# Eighteen Questions on a Minibinder

The target is 5-hydroxyisourate hydrolase from Phytophthora.

Target sequence: MYKSPVTSHVLDTSRGCPAGNVHVELQFLQGGDWLRVNGGRTNDDGRVTNDLVPETSTFGQGTYRMVFHTKEYFDATGVAEYFYPEVTIAFIVKDPTQHFHVPLLINPFGYSTGGNDF

Starting binder: GRIIPVDVEVGGLELTLYVLETTDGEFEAFIEYFGHVKEFEDSEVSFEEDGDRVRVTIPDLDIDVTVRIRRQ

Predicted complex (target, then binder):
Amino acid sequence: MYKSPVTSHVLDTSRGCPAGNVHVELQFLQGGDWLRVNGGRTNDDGRVTNDLVPETSTFGQGTYRMVFHTKEYFDATGVAEYFYPEVTIAFIVKDPTQHFHVPLLINPFGYSTGGNDF
Amino acid sequence: GRIIPVDVEVGGLELTLYVLETTDGEFEAFIEYFGHVKEFEDSEVSFEEDGDRVRVTIPDLDIDVTVRIRRQ
Repeated sequence: MYKSPVTSHVLDTSRGCPAGNVHVELQFLQGGDWLRVNGGRTNDDGRVTNDLVPETSTFGQGTYRMVFHTKEYFDATGVAEYFYPEVTIAFIVKDPTQHFHVPLLINPFGYSTGGNDF
Repeated sequence: GRIIPVDVEVGGLELTLYVLETTDGEFEAFIEYFGHVKEFEDSEVSFEEDGDRVRVTIPDLDIDVTVRIRRQ
């Protein structure tokens, strides 16, 4: 069974819960332009369950970015004040046979992320 | 689901471990350090649930902590 080589997981540390229904988009840098690869939404556990790299797509070396539409999430969850309308995280794919997981912890005035560091 | 933050010590540094209880009643773990995040794979972390507590073990980081899971 096909599994997307790019995955993500979003947690809301200000509410102490997974960040559900966050709109997430994966893009690829080609010729100075960001081309959409795919998008999806996090589930109730904060995971993007659809394939951010569809089976029909070519997944190659290059620079990608994840765009997390955090304004929509904060508005929908009733947050009155927040600083980041979106969180954009670029990353490099050198070996497209590997798995690339991009976790994100968010709160209204901050975020943190990291690649495969440990 | 919900997330329980826990202060842990790794190599002399005080870091935050986040324990997630999923909608299916499973457990997952994340660690945050200086603005960086790692989500642990199933092979890297163990969970032992006993009543309202869960023991979380991450051998590579010498983490062995017990956290209280409040339900309802």

All structures and effects on binding described here are computed estimates, and none has been tested experimentally.

## 1. E32Q + E39R

What happens when binder strands 3 and 4 each give up a glutamate?

Result: The candidate is far inferior to the start by the score. Gln32 keeps the hydrogen bond to the target's Ser112, but Arg39 loses Glu39's bond to the target's His9 and its salt bridge with Arg47. Placing a positive charge near that arginine is a likely cost.

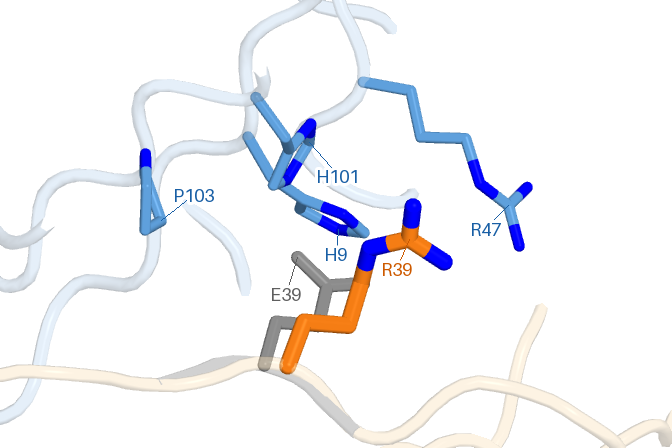
E39R beside the target's His9, Arg47 and His101, with the old side chain gray, the new orange and target residues blue. Each close-up shows one of several predicted models, with close polar atoms joined by dashes; a bond that most other predictions lack is treated as absent in the text.

## 2. I3M + T22V + K38R + E39H

How do swaps across strands 1, 2 and 4 fare?

Result: They are predicted to be very harmful, and no reliable complex emerges. Histidine cannot supply Glu39's negative charge, but the binder's Ile3, Thr22 and Lys38 also touched the target, so blame cannot be assigned.

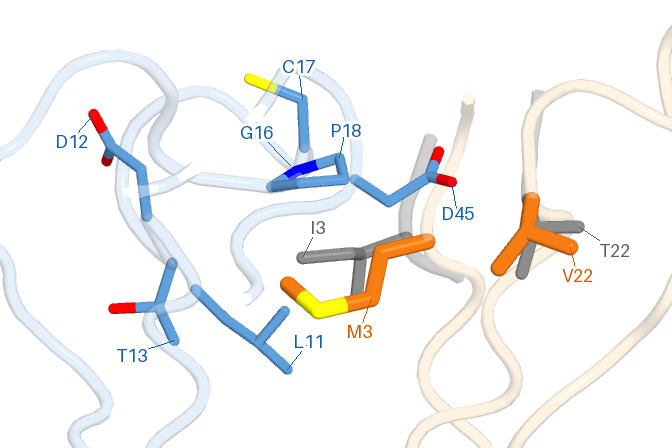
I3M and T22V with the target's Leu11, Gly16, Cys17, Pro18 and Asp45.

## 3. H36N + K38R

What if the swaps stay within strand 4?

Result: The pair is predicted to be harmless, without benefit, and is not kept. The binder's Arg38 rests against the target's Phe118 as lysine did, while Asn36, like the histidine, only grazes the target.

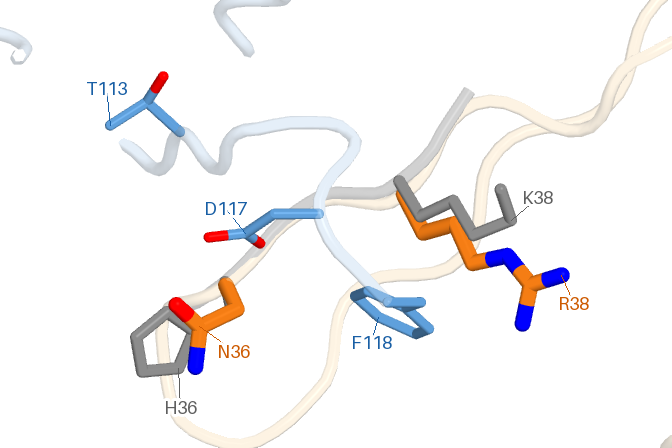
H36N and K38R near the target's Thr113, Asp117 and Phe118.

## 4. L13R + H36N

And if Asn36 comes with an arginine in strand 2?

Result: This candidate is superior by the score and becomes the best design so far. Binder position 13 makes no lasting contact before or after, and Asn36 merely brushes the target's Thr113. The contacts leave the gain unexplained.

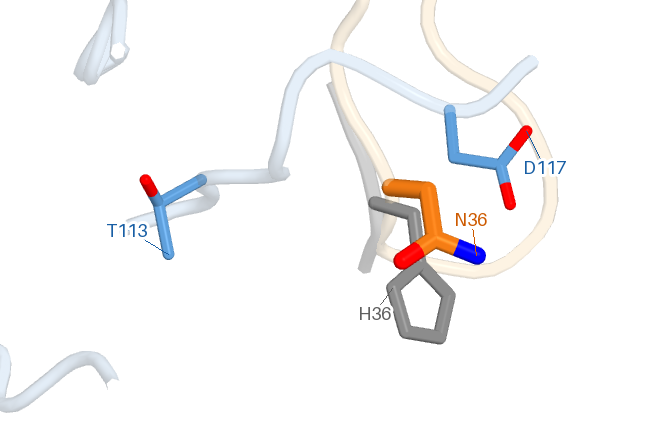
H36N near the target's Thr113 and Asp117.

## 5. L61K

Can lysine stand in for a loop leucine?

Result: The swap is predicted to be helpful and is carried forward. Lys61 still lies against the target's Phe118, and the binder's Leu15 and Phe40 now join it. Lysine's long hydrocarbon stem can cover a ring, and its charge may suit the target's neighboring Asp117.

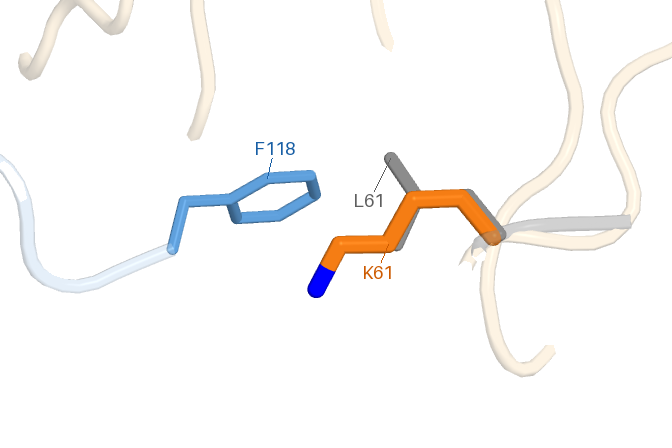
L61K beside the target's Phe118.

## 6. K38V + V56A

What do smaller side chains do in strands 4 and 6?

Result: The candidate is far inferior to the best design so far by the score. Val38 still meets the target's Phe118, and binder position 56 remains off the interface. Elsewhere, the binder's Ile3 loses the target's Pro18 and its Tyr18 loses Thr13, suggesting an indirect disturbance.

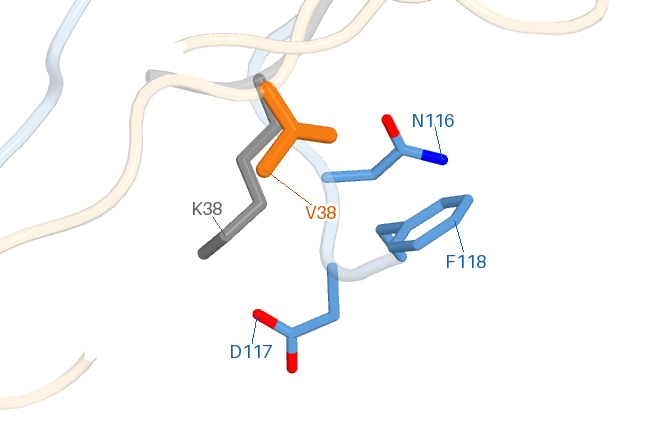
K38V near the target's Asn116, Asp117 and Phe118.

## 7. R2S + V10M + E28Q + F40W

How does a set that includes a neutral position 28 perform?

Result: A large drop is predicted, making the set harmful. Gln28 reduces a salt bridge with the target's Arg47 to a hydrogen bond. Met10 keeps contact with the target's Phe118, but the binder's Trp40 and Leu15 lose it. Either loss could matter, while binder position 2 stays marginal.

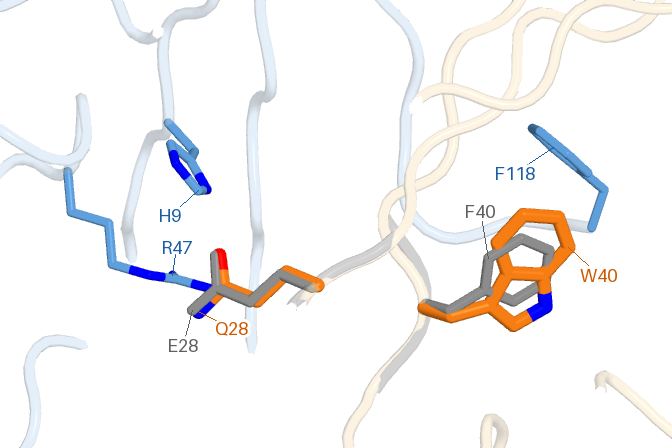
E28Q and F40W with the target's His9, Arg47 and Phe118.

## 8. Y18H + E28W

What about different rings in strands 2 and 3?

Result: By the score, this pair is far inferior. The binder's Tyr18 covered the target's Thr13 and Leu105, whereas the smaller histidine only skims Leu105. Trp28 leans on the target's His9 and Arg47, but bulk may be a poor substitute for the lost salt bridge.

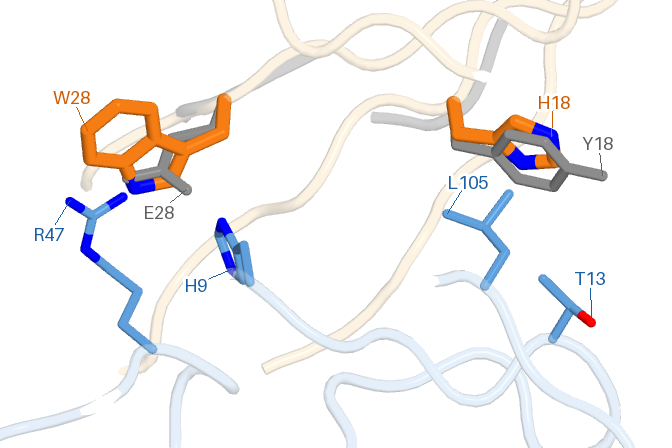
Y18H and E28W with the target's His9, Thr13, Arg47 and Leu105.

## 9. E39D

Does one carbon matter if the charge stays?

Result: The swap is predicted to be harmful. Asp39 retains the hydrogen bonds to the target's His9 and His101 and the salt bridge with Arg47, yet no longer packs against His9. This single swap suggests that glutamate's reach matters too.

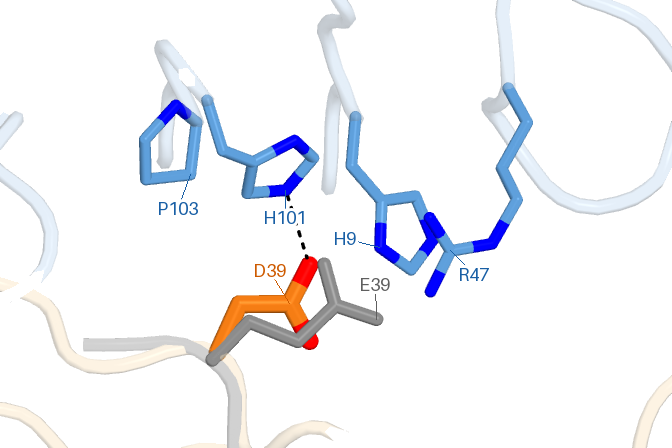
E39D among the target's His9, Arg47 and His101.

## 10. L20E + I31P + Y33H + E39N

What follows from swaps across strands 2, 3 and 4?

Result: The candidate is far inferior by the score, with no dependable binding arrangement. Asn39 lacks the acid's charge, and Glu20 replaces a leucine that met the target's Pro18. The binder's Ile31 and Tyr33 both touched the target's Phe118, and proline can disrupt a strand. No single cause is isolated.

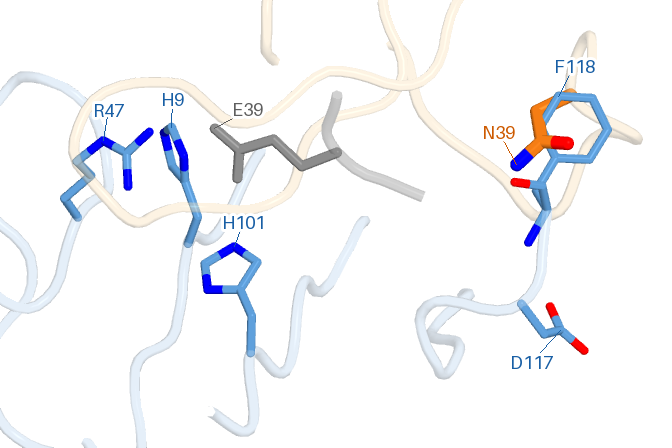
E39N laid onto the earlier pose, near the target's His9, Arg47 and His101.

## 11. I3L + E21L + E48S + D62R

What if an isoleucine becomes leucine while three acids go?

Result: Together these swaps are predicted to be helpful, and all enter the best design so far. The binder's Leu3 keeps the backbone hydrogen bond to the target's Gly16 and the packing on Leu11 and Cys17, trading Pro18 for Thr13. The other three positions make no stable contact. The binder's Asn36 gains the target's Phe118 as Phe40 loses it. Credit belongs to the set.

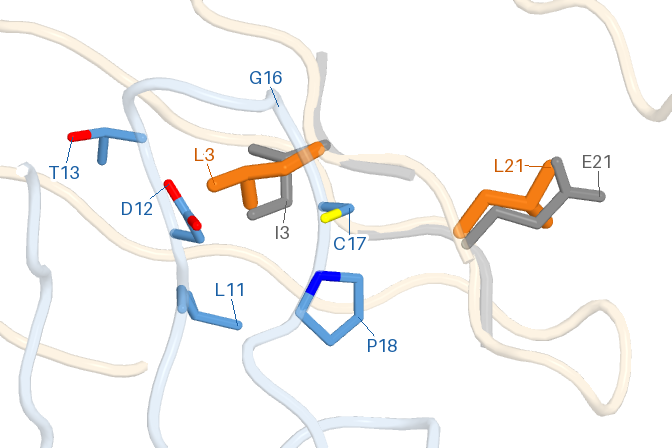
I3L and E21L, with the target's Leu11, Thr13, Gly16, Cys17 and Pro18.

## 12. R2Q + I31L

How do modest swaps in strands 1 and 3 compare?

Result: The score places this candidate as far inferior. Binder position 2 remains peripheral, but Leu31 hardly reaches the target's Phe118, where isoleucine packed. The binder's Asn36, Val37 and Lys38 also lose contacts. Isoleucine's branching, which favors strands, may help organize this region.

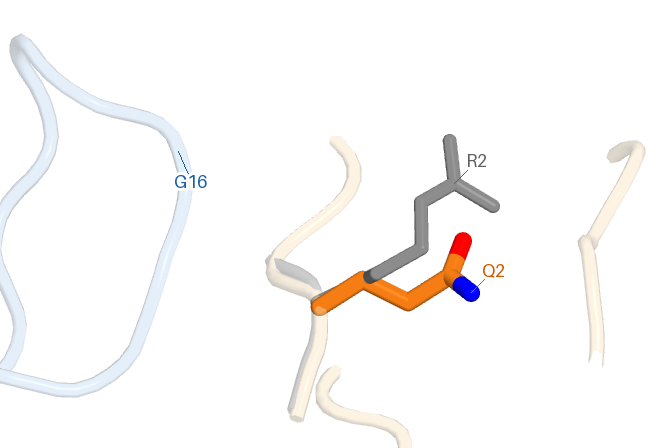
R2Q near the target's Gly16.

## 13. D24K

What does reversing a loop charge do?

Result: It is predicted to be very harmful, leaving no trustworthy model of the complex. The binder's Asp24 only grazed the target's Asp45, so contacts do not explain this. Perhaps it shapes the loop that presents the binder's Thr23 to the target.

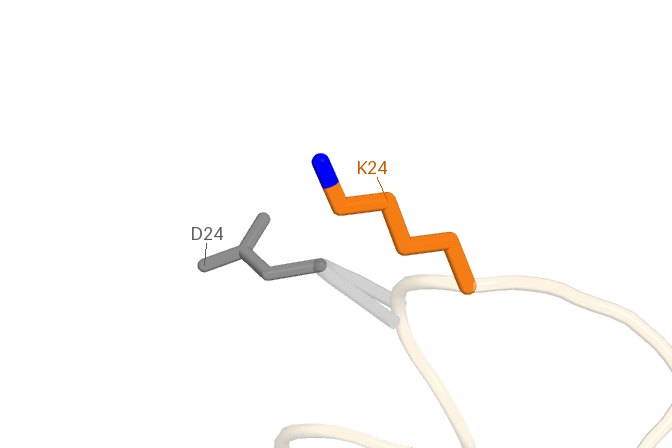
D24K laid onto the earlier pose, with no target residue close enough to draw.

## 14. I31L + K38V

How do Leu31 and Val38 behave together?

Result: The combination is far inferior by the score. Binder position 31 loses the target's Phe118, and position 38 loses Asp117. The binder's Tyr33 and Asn36 also leave Phe118, and its Lys61 loses a salt bridge with Asp117, suggesting that these contacts depend on one another.

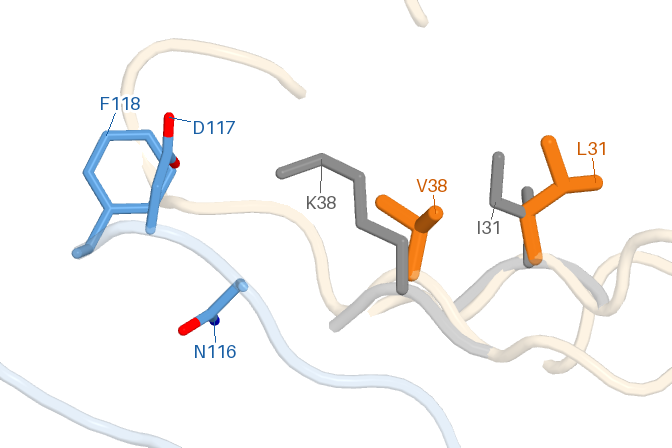
I31L and K38V near the target's Asn116, Asp117 and Phe118.

## 15. R13E + F30L + E32D + V37Y

What happens when a charge flips and three side chains change size?

Result: The set is predicted to be very harmful, and the binder shifts. Leu30 lacks phenylalanine's contacts with the target's His9 and Leu11, Asp32 loses the bond to Ser112, and Glu13 makes no firm contact. Tyr37 reaches the target's His9 and Arg47, abandoning valine's site on Pro103 and Leu105 and its backbone bond to Thr113. Tyrosine may be too large there.

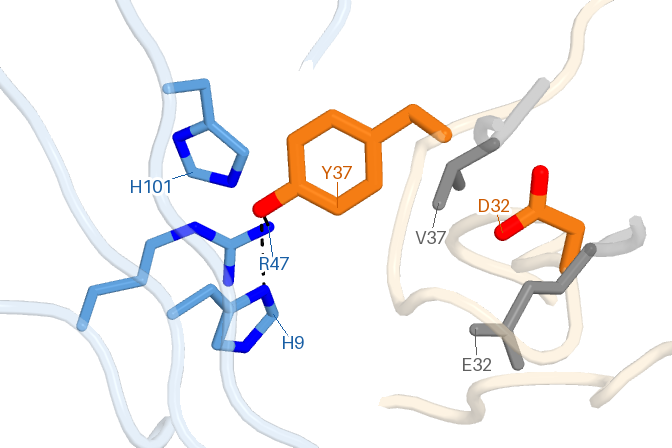
V37Y and E32D near the target's His9, Arg47 and His101, with the old binder laid onto the new pose.

## 16. G1T + L3I + G35T + E39N

Can two glycines become threonine alongside swaps at positions 3 and 39?

Result: This candidate is far inferior by the score and yields no credible complex. Isoleucine at binder position 3 was accommodated earlier, and Gly1 was marginal. Likelier causes are the uncharged Asn39 and the replacement of Gly35, whose flexible backbone bonded to the target's Thr113.

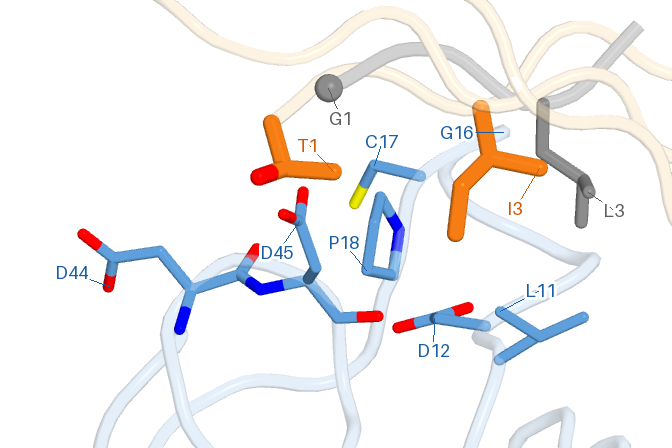
L3I and G1T laid onto the earlier pose, near the target's Leu11, Gly16, Pro18 and Asp44.

## 17. D50S

What does serine do in strand 5?

Result: The swap is predicted to be harmful. Neither side chain holds a contact with the target, yet the binder's Asn36 loses the target's Phe118 and its Val37 loses Ser112. Any effect is presumably indirect.

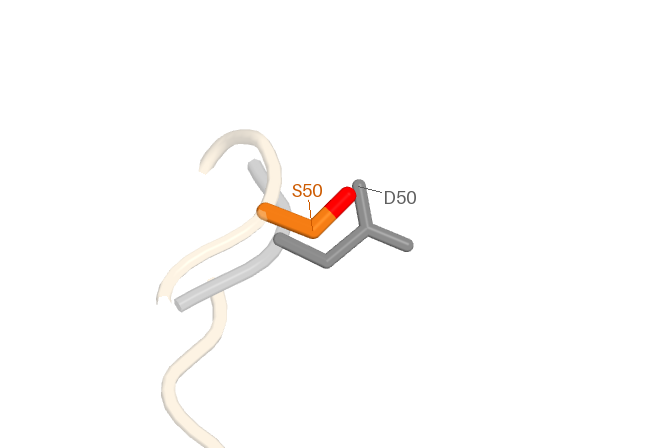
D50S, with no target residue close enough to draw.

## 18. I31M + K61G

What about methionine in strand 3 and glycine in a loop?

Result: The pair is inferior by the score. Met31 loses the target's Phe118. Gly61 has no side chain to replace lysine's salt bridge with the target's Asp117, its packing on Phe118 or its hydrogen bond to that residue's backbone. Both losses plausibly contribute.

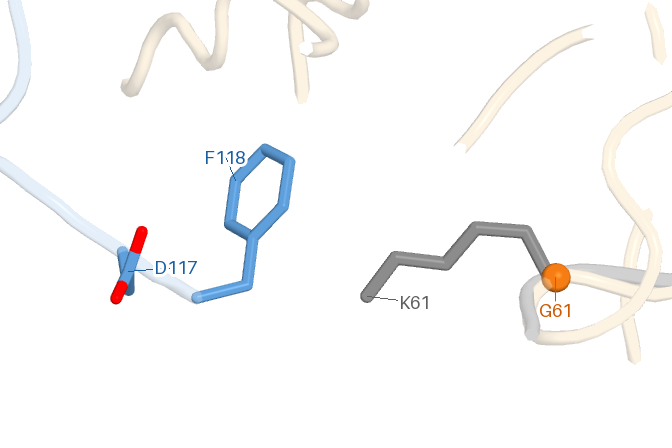
K61G beside the target's Asp117 and Phe118.

## What this target wants

The overall best is candidate 11, which carries I3L + L13R + E21L + H36N + E48S + L61K + D62R. It is far superior to the start by the score, and its interface is predicted with confidence.

Final binder: GRLIPVDVEVGGRELTLYVLLTTDGEFEAFIEYFGNVKEFEDSEVSFSEDGDRVRVTIPDKRIDVTVRIRRQ

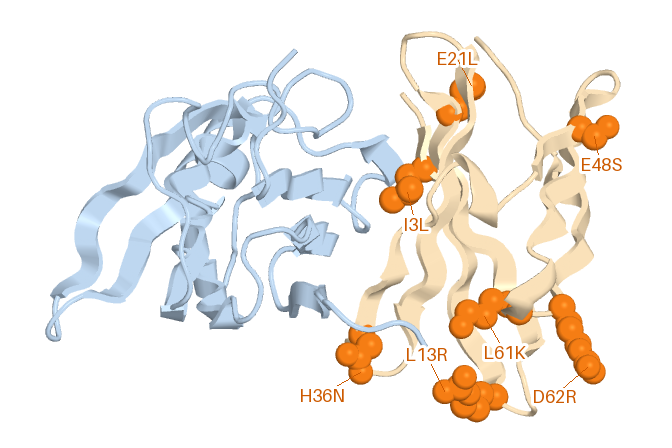
The final complex, with the target pale blue, the binder pale orange and side chains that differ from the start as orange spheres.

The predictions favor glutamate at binder position 39, where both charge and length suit the target's His9, His101 and Arg47. Every candidate that replaces it falls behind. A second glutamate at binder position 28 also pairs with Arg47.

Around the target's Asp117 and Phe118, they favor the binder's Lys61, Ile31 and a long basic residue at 38. Elsewhere, the preferred binder has leucine or isoleucine at 3, aromatic rings at 18 and 30, and a compact valine at 37. It preserves the backbone bonds from positions 3, 23, 35 and 37 to the target's Gly16, Asp45 and Thr113. Much of this rests on grouped swaps, so individual preferences remain inferences.

The predictions argue against neutralizing or shortening the acid at binder position 39, against valine at 38 and against added bulk at 37. They also caution against treating the binder's Asp24 and Asp50 as expendable: though they make little or no contact, swapping either alone is predicted to be harmful.